Biochemist: Which surface of the bacterial ribosomal processing cysteine protease Prp does this nanobody cover?

The target sequence is: MLEIRILDKKDAICVRAEGHTGYAEEGKDIVCAGVSALLQTLLMWLAEEYGDRLEVEKRKGFLQVTFPAEEKSRFVFSVFLKGLREIERIYSKHLDIKEVKNDV

The starting nanobody is: QVQLVESGGGLVQAGGSLRLSCAASGSVPRFKERGWYRQAPGKQREVVATSAKDGPKNYADSVKGRFTISRDNDKNTVDLQMNNLKPEDTADYYCRARSRMKAGARISYWGQGTQVTVSS

Predicted starting complex, target first:
């Protein structure tokens, strides 16, 4: 199971992906490939738009991205979230997405 | 894709020594900084030692004179030599590498950690 947690704060959005989709073996996991393509594309856009205001942390089975929350970033993120939710809908045993609105 | 893997942790008596190693594999970018961090049970993760690519090495006050960070650019490794170990050095030790993405975005890579236990 890959878990994606989205913490939506007033000034920032934090996206944490942790675990493994476990749909198939490494190199053959189409669920992992689809999620990775979406997250990597989002990350590339965020990096170009926000520069040093983008924070990324990576380790095996873990990715965390923190970016400024504003109308533009929320709009772009919503497009990628729609894709991720569709993957979750089809492969619900392999991807779980939780949105948490927390301003504390 | 970059992976950091720590090794060299274990159980050691107080006064002893351990050498931790962190290997970077995959599509390894140029790292601006390498470092070792630790986290004891119930405590916040803290910096132990850092080594900037073309800059100084820095050490936490609690480990100065006892720990030495070193880099091997050919093997893409960073090591932590830990001498005169004390029970308070007991922690999970994490390797970190800092880099920049295109457009200046900040990225940190972390290892999974290696446990160091120092018995009295």
């Amino acid at each position: 199971m890959l878990e994606i947690r989205i913490l939506d704060k007033k000034d920032a959005i934090c996206v944490r992906a942790e675990g493994h989709t476990g749909y198939a073996e490494e190199g053959k996991d189409i669920v992992c490939a689809g999620v990775s393509a979406l997250l990597q594309t989002l990350l590339m856009w965020l990096a170009e738009e926000y520069g040093d205001r983008l924070e990324v942390e990576k380790r095996k089975g873990f990715l965390q991205v923190t970016f400024p929350a504003e109308e533009k970033s929320r709009f772009v993120f919503s497009v990628f979230l729609k894709g991720l939710r569709e993957i979750e809908r089809i492969y619900s045993k392999h991807l779980d997405i939780k949105e948490v609105k927390n301003d504390v | 894709q970059v992976q950091l893997v720590e090794s060299g942790g274990g159980l050691v008596q107080a006064g002893g020594s351990l050498r931790l190693s962190c290997a970077a594999s995959g599509s390894v970018p140029r790292f601006k900084e390498r470092g070792w961090y630790r986290q004891a049970p119930g405590k916040q993760r803290e910096v132990v030692a850092t080594s900037a690519k073309d800059g100084p090495k820095n050490y936490a006050d609690s480990v100065k004179g006892r720990f030495t960070i070193s880099r091997d650019n050919d093997k893409n490794t960073v090591d932590l030599q830990m001498n005169n170990l004390k029970p308070e050095d007991t922690a999970d030790y994490y390797c970190r590498a800092r880099s920049r993405m295109k457009a200046g975005a900040r990225i940190s890579y972390w290892g999974q950690g290696t446990q160091v236990t120092v018995s009295s």

Structural biologist: It covers a helix, a loop and an exposed strand, E55 to R59 of Prp, which pairs backbone to backbone with the nanobody's CDR3. All structures and outcomes here are computed predictions, not measurements. Numbering runs sequentially along each chain, without an antibody scheme.

Biochemist: Trial 1 makes the CDR3 swaps M101W, A105M and R106K. What do the original residues touch?

Structural biologist: M101 rests on Prp's V56, A105 on its A47 and L54, and R106 forms a salt bridge with its E55. Computed binding goes down. No reliable pose emerges, so contacts cannot explain why.

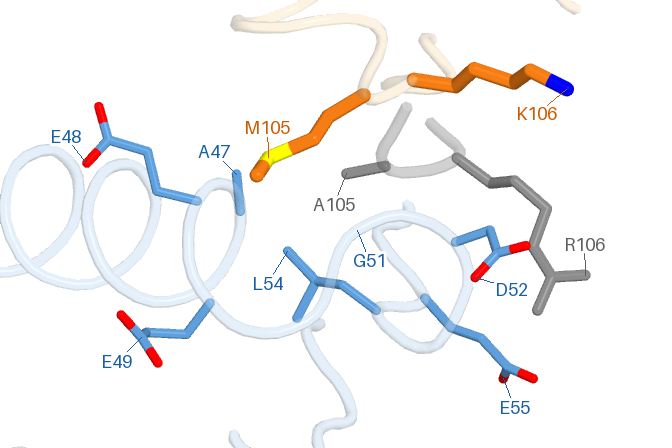
A105M and R106K near Prp's A47, L54 and E55, with old side chains gray, new ones orange and target residues blue. Dashes in these pictures mark polar contacts in a single prediction; the text counts only contacts that most of the models share.

Biochemist: What about trial 2, with K53S in CDR2, A103K and R106K?

Structural biologist: The nanobody's K53 has no stable contact, A103 grazes the end of Prp's helix, and R106 pairs with Prp's E55. The modelled interface improves, and this becomes the working design. K103 gains a salt bridge to Prp's E48, while K106 loses the E55 bridge but keeps the backbone pairing. The new charge pair may be responsible, though no swap is isolated.

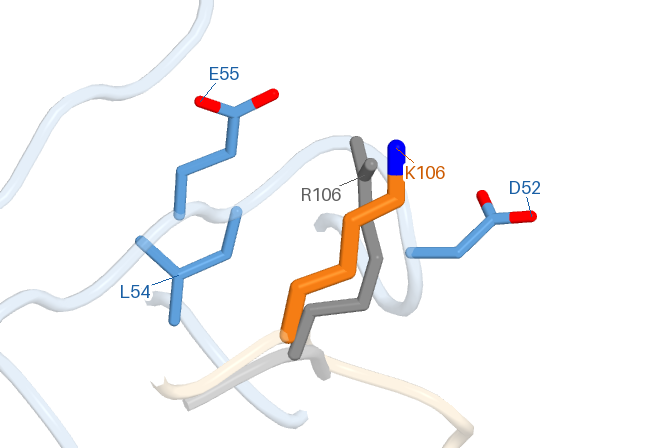
R106K beside Prp's D52, L54 and E55.

Biochemist: And K103N with G104R, in trial 3?

Structural biologist: K103 pairs with Prp's E48, and G104 skims its G51 and D52. Computed binding goes down sharply, with no dependable pose. Losing both a charge pair and glycine's flexibility could account for that.

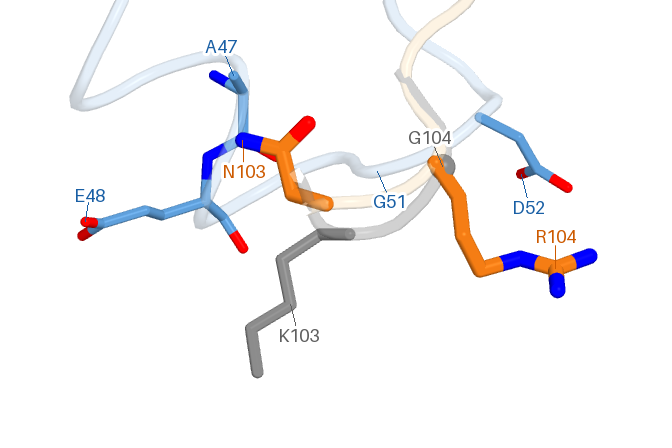
K103N and G104R near Prp's E48, G51 and D52.

Biochemist: Trial 4 combines M101I, K102Y and K106R.

Structural biologist: M101 lies against Prp's L43 and V56, K102 brushes its helix, and K106 meets its D52 and E55. The set is predicted to impair binding severely. Placement is too uncertain to reveal a cause.

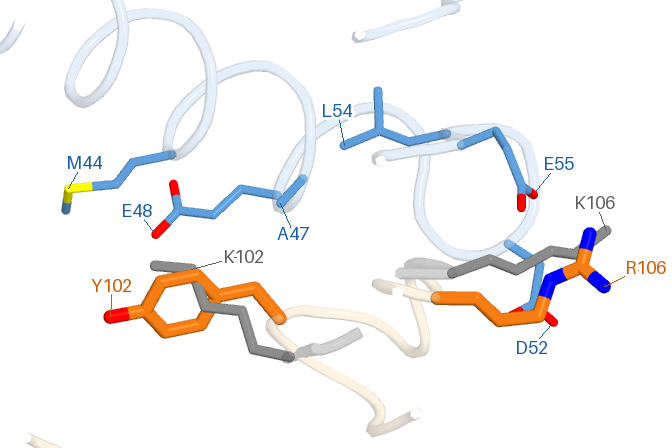
K106R and K102Y near Prp's M44, E48 and E55.

Biochemist: How does trial 5 fare, with S99A, M101I and K106R?

Structural biologist: S99 has no lasting contact, and the other two start as before. The modelled interface deteriorates. R106 regains the bridge to Prp's E55, but I101 loses contact, suggesting that the shorter, branched isoleucine cannot reach the hydrophobic patch.

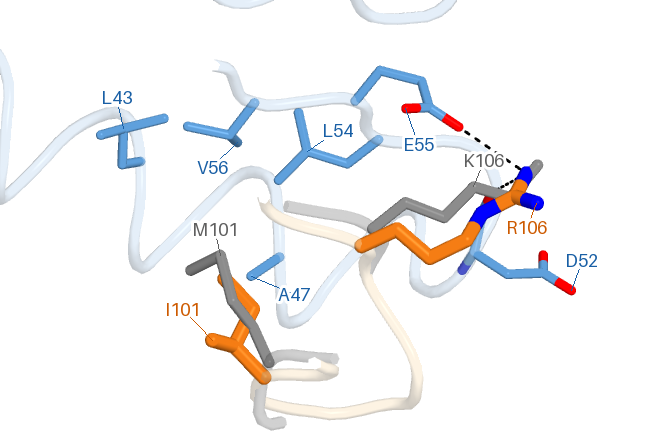
K106R and M101I near Prp's L43, E55 and V56.

Biochemist: Trial 6 pairs K102Y with A105M.

Structural biologist: K102 lightly touches Prp's M44, A47 and E48, while A105 sits on its A47 and L54. Computed binding goes down steeply. Without a trustworthy pose, the reason stays open.

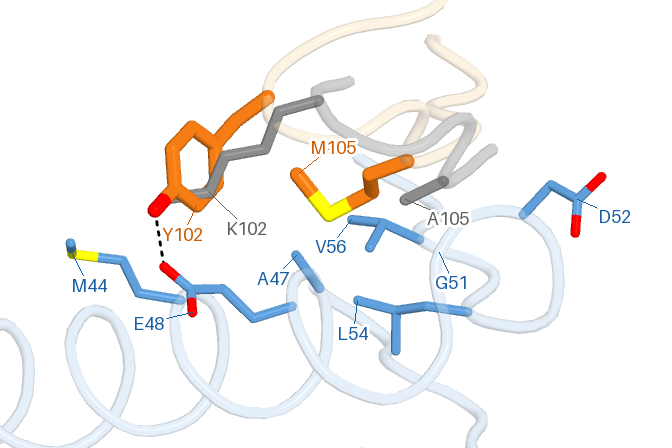
A105M and K102Y near Prp's M44, A47 and L54.

Biochemist: What happens with R100P, G104A and S108Q in trial 7?

Structural biologist: R100 and G104 graze Prp's D52, and the backbone of S108 bonds to its V56 and K58. The modelled interface deteriorates badly, leaving no clear pose. Adding proline and removing glycine may restrict the loop's shape.

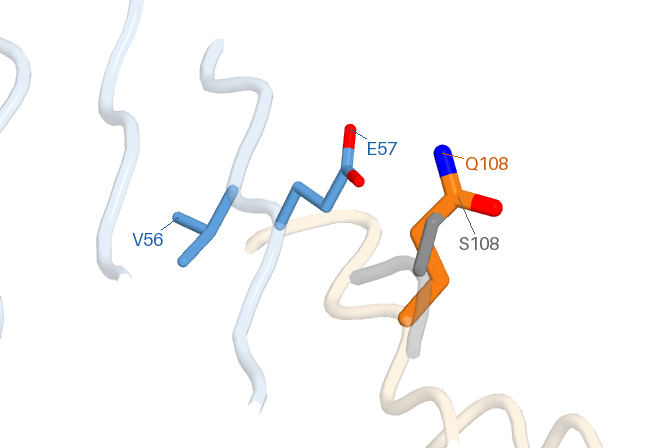
S108Q beside Prp's V56 and E57.

Biochemist: Trial 8 brings R100N, M101W and A105Q.

Structural biologist: R100 skims Prp's D52, while M101 and A105 cover its hydrophobic patch. These swaps are predicted to impair binding greatly. The pose is unresolved, but polar glutamine may suit that patch poorly.

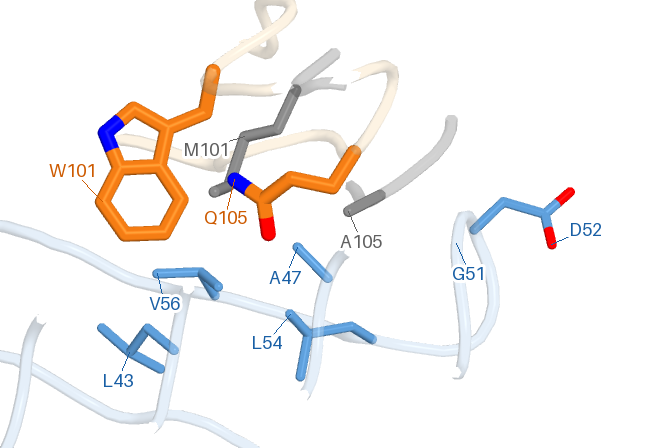
A105Q and M101W near Prp's L43, A47 and L54.

Biochemist: Trial 9 brings M101W, K102Y and A105M.

Structural biologist: M101 touches Prp's L43 and V56, K102 brushes its helix, and A105 meets its A47 and L54. Computed binding goes up, and all three enter the working design.

W101 now lies on Prp's L43 and M44, Y102 leans on M44 and hydrogen-bonds to E48, and M105 reaches across L46, A47, L54 and V56. The nanobody's R96 and R98 gain salt bridges to Prp's E55, although K103 loses its bridge and I107 leaves Prp's V56.

Only W101 separates this from trial 6, so tryptophan helps in this setting. Given trials 1 and 8, it probably depends on its neighbours, with the larger side chains burying the hydrophobic surface together.

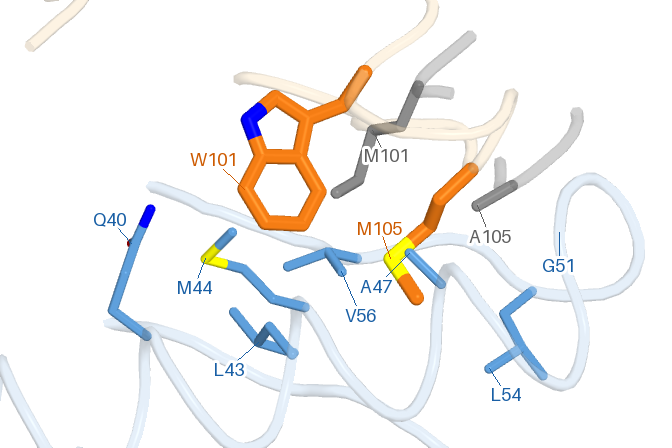
A105M and M101W near Prp's L43, M44, L54 and V56.

Biochemist: What of R98K, K103R and S108A in trial 10?

Structural biologist: R98 pairs with Prp's E55, S108 now hydrogen-bonds to that same glutamate, and K103 rests on Prp's A47 and E48. Computed binding goes far down, with no settled pose. The charges are preserved, so side-chain shape or the serine hydroxyl may matter.

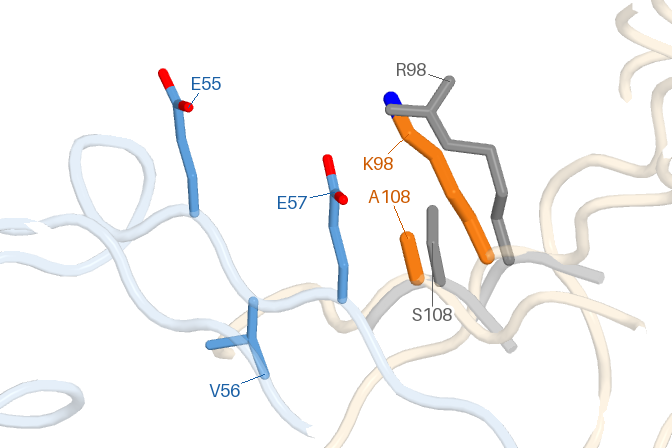
S108A and R98K beside Prp's E55, V56 and E57.

Biochemist: And trial 11, W101Q with K103G?

Structural biologist: Both old residues lie on Prp's helix, W101 against L43 and M44, K103 against A47 and E48. The modelled interface deteriorates greatly. No pose is convincing, plausibly because so much nonpolar packing is removed.

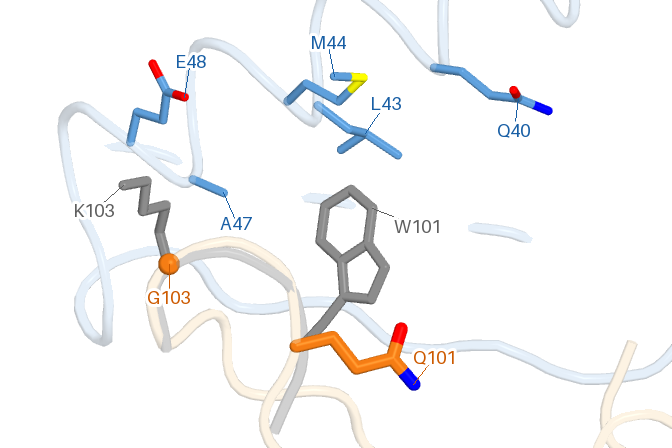
K103G and W101Q near Prp's L43, M44 and E48.

Biochemist: Trial 12 makes Y102D, K106N and S108N.

Structural biologist: Y102 bonds to Prp's E48, while K106 and S108 pair with its strand. The combination is predicted to impair binding heavily. The pose is uncertain, though aspartate could be repelled by E48.

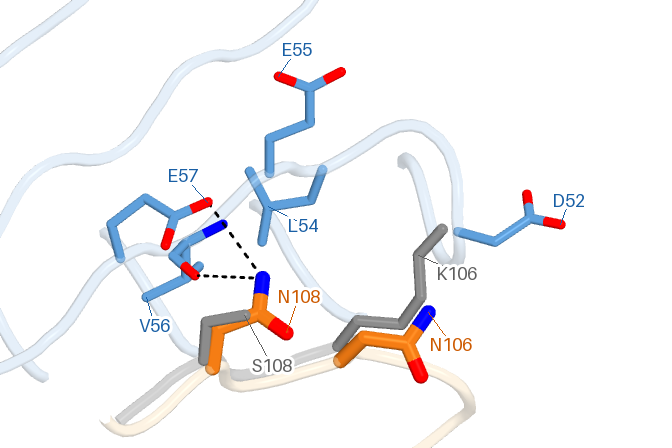
S108N and K106N along Prp's L54 to E57.

Biochemist: How about R96L, K103D and Y109E in trial 13?

Structural biologist: R96 bridges to Prp's E55 and E57, K103 touches its A47 and E48, and Y109 its K58. Computed binding goes down drastically, and no firm placement remains. A more negative loop probably suits these glutamates poorly.

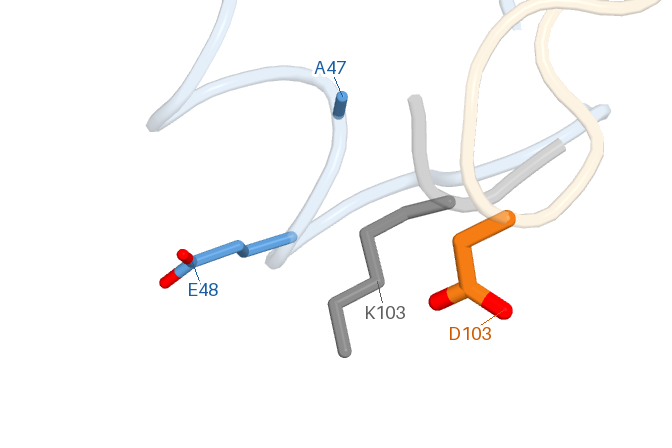
K103D near Prp's A47 and E48, with the variant laid onto the earlier design's pose.

Biochemist: Trial 14 pairs Y102S with S108G.

Structural biologist: Y102 contacts Prp's M44 and E48, and S108 its strand. The modelled interface deteriorates severely, with no reliable pose. Serine may be too short to replace the ring, and glycine may loosen the strand pairing.

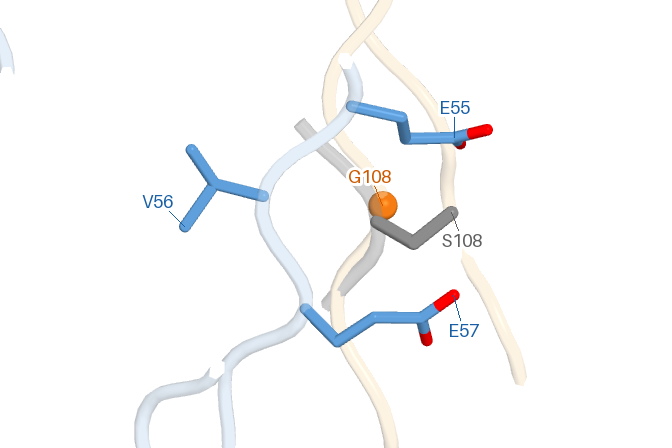
S108G near Prp's E55 to E57, with the variant overlaid on the earlier design's pose.

Biochemist: Trial 15 pairs K32Y in CDR1 with P56T in CDR2.

Structural biologist: Neither nanobody residue touches Prp consistently. The pair is predicted to improve binding greatly and joins the working design. Y32 only grazes Prp's E55, and T56 makes no stable contact, so contacts do not explain the gain. An indirect effect on loop shape is possible.

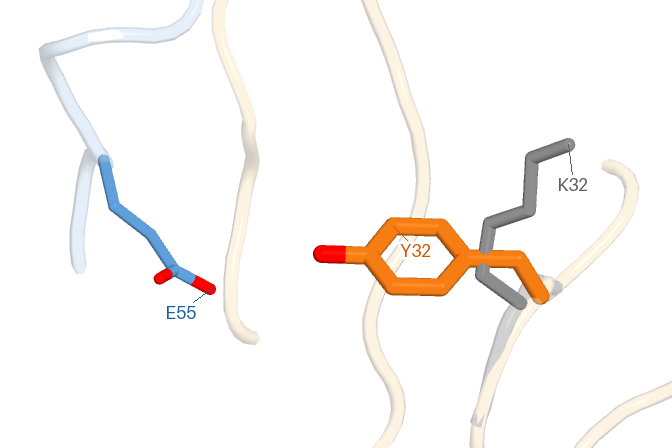
K32Y near Prp's E55.

Biochemist: What do Y32H, R96K and S108E do in trial 16?

Structural biologist: All three old residues meet Prp's E55, through a light touch, a salt bridge and a hydrogen bond respectively. Computed binding goes down sharply. The pose is unclear, but placing glutamate beside E55 is likely unfavorable.

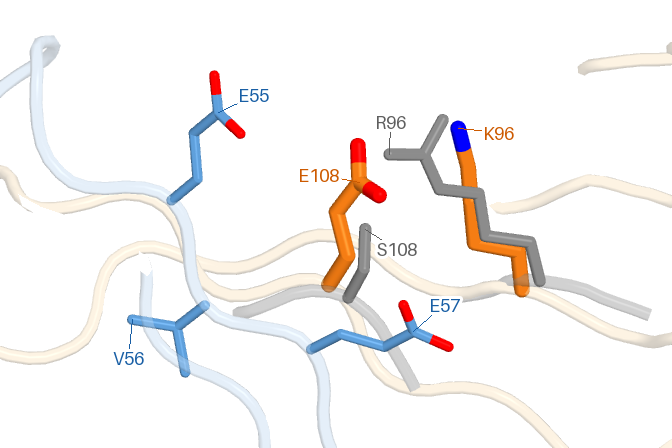
S108E and R96K beside Prp's E55 to E57.

Biochemist: And Y102F with K103R, in trial 17?

Structural biologist: Y102 hydrogen-bonds to Prp's E48, which K103 also touches. The modelled interface deteriorates greatly, with no credible pose. The missing hydroxyl may matter, but K103R also appears in trial 10 and could share the blame.

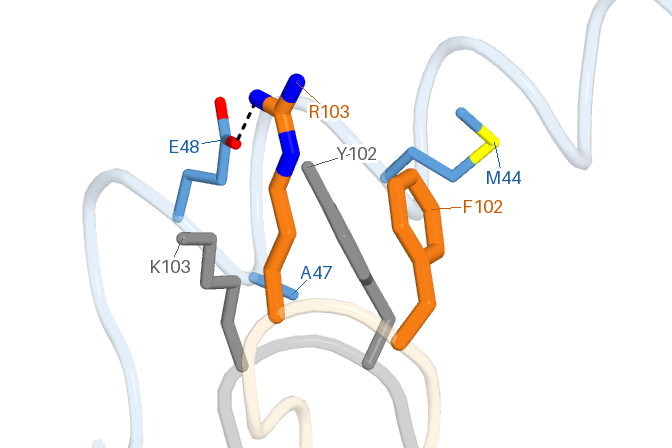
K103R and Y102F near Prp's M44, A47 and E48.

Biochemist: Trial 18 combines R98H, Y102R and S108N.

Structural biologist: R98 and S108 engage Prp's E55, and Y102 its M44 and E48. Computed binding goes far down. R102 forms a salt bridge with E48 and N108 bonds to Prp's E55 and E57, yet both bridges to E55 vanish and M105 leaves Prp's L46. Those losses seem to outweigh the new bonds.

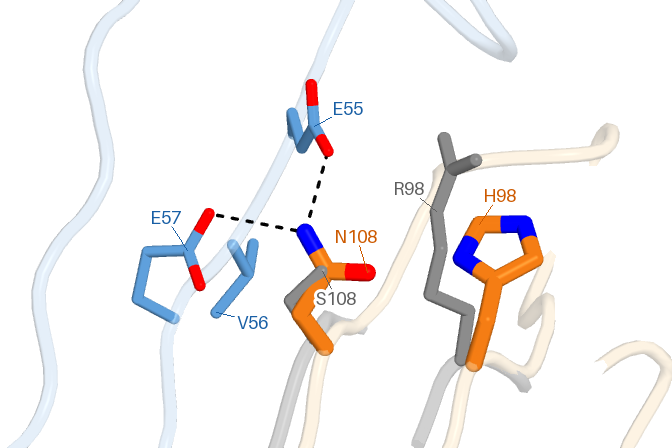
S108N and R98H beside Prp's E55 to E57.

Biochemist: What about trial 19, with K106N, S108K and Y109M?

Structural biologist: K106 and S108 pair with Prp's strand, and Y109 rests on its K58. These swaps are predicted to impair binding severely. No pose is dependable, perhaps because the new side chains unsettle the pairing.

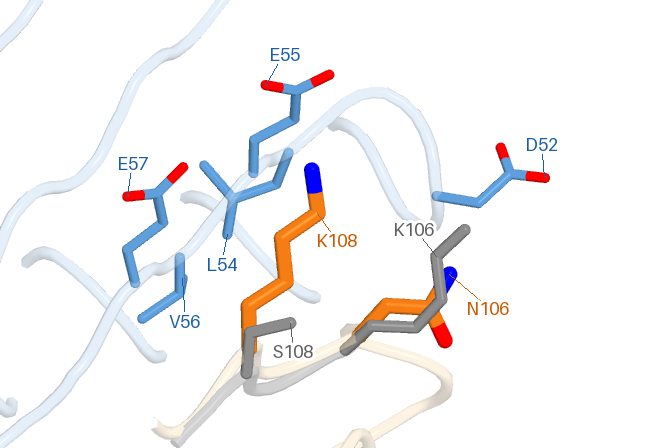
S108K and K106N near Prp's D52 and L54 to E57.

Biochemist: Which design is best overall, and what does Prp want from a binder?

Structural biologist: The working design from trial 15 is best, with computed binding far above the start. It carries K32Y, K53S, P56T, M101W, K102Y, A103K, A105M and R106K.

Its sequence is: QVQLVESGGGLVQAGGSLRLSCAASGSVPRFYERGWYRQAPGKQREVVATSASDGTKNYADSVKGRFTISRDNDKNTVDLQMNNLKPEDTADYYCRARSRWYKGMKISYWGQGTQVTVSS

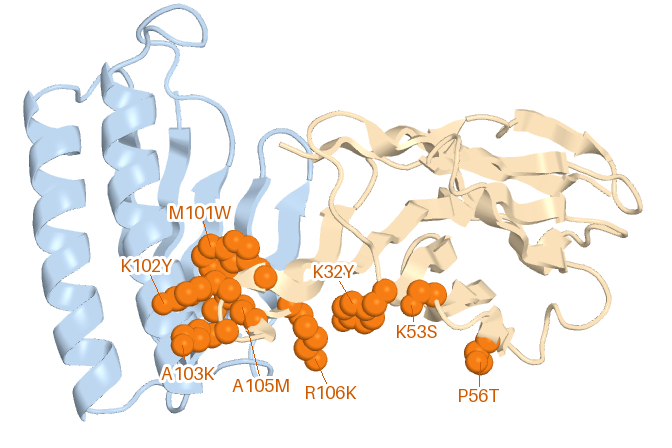
The final complex, with Prp pale blue, the nanobody pale orange and side chains that differ from the start as orange spheres.

The predictions favor a binder whose backbone at 106, 108 and 110 pairs with Prp's L54, V56 and K58. Alongside, they favor bulky W101 and M105 on the hydrophobic patch, together with Y102 and K103 against Prp's E48. Around Prp's E55, they prefer arginines at 96 and 98 and a small hydrogen-bonding serine at 108. The binder's Y32 and T56 are favored as a pair, for unclear reasons.

They disfavor acidic side chains facing the glutamates, smaller residues on the helix, and even conservative swaps around E48 and E55. Since the swaps come in groups, these preferences are firmer for combinations than for single residues.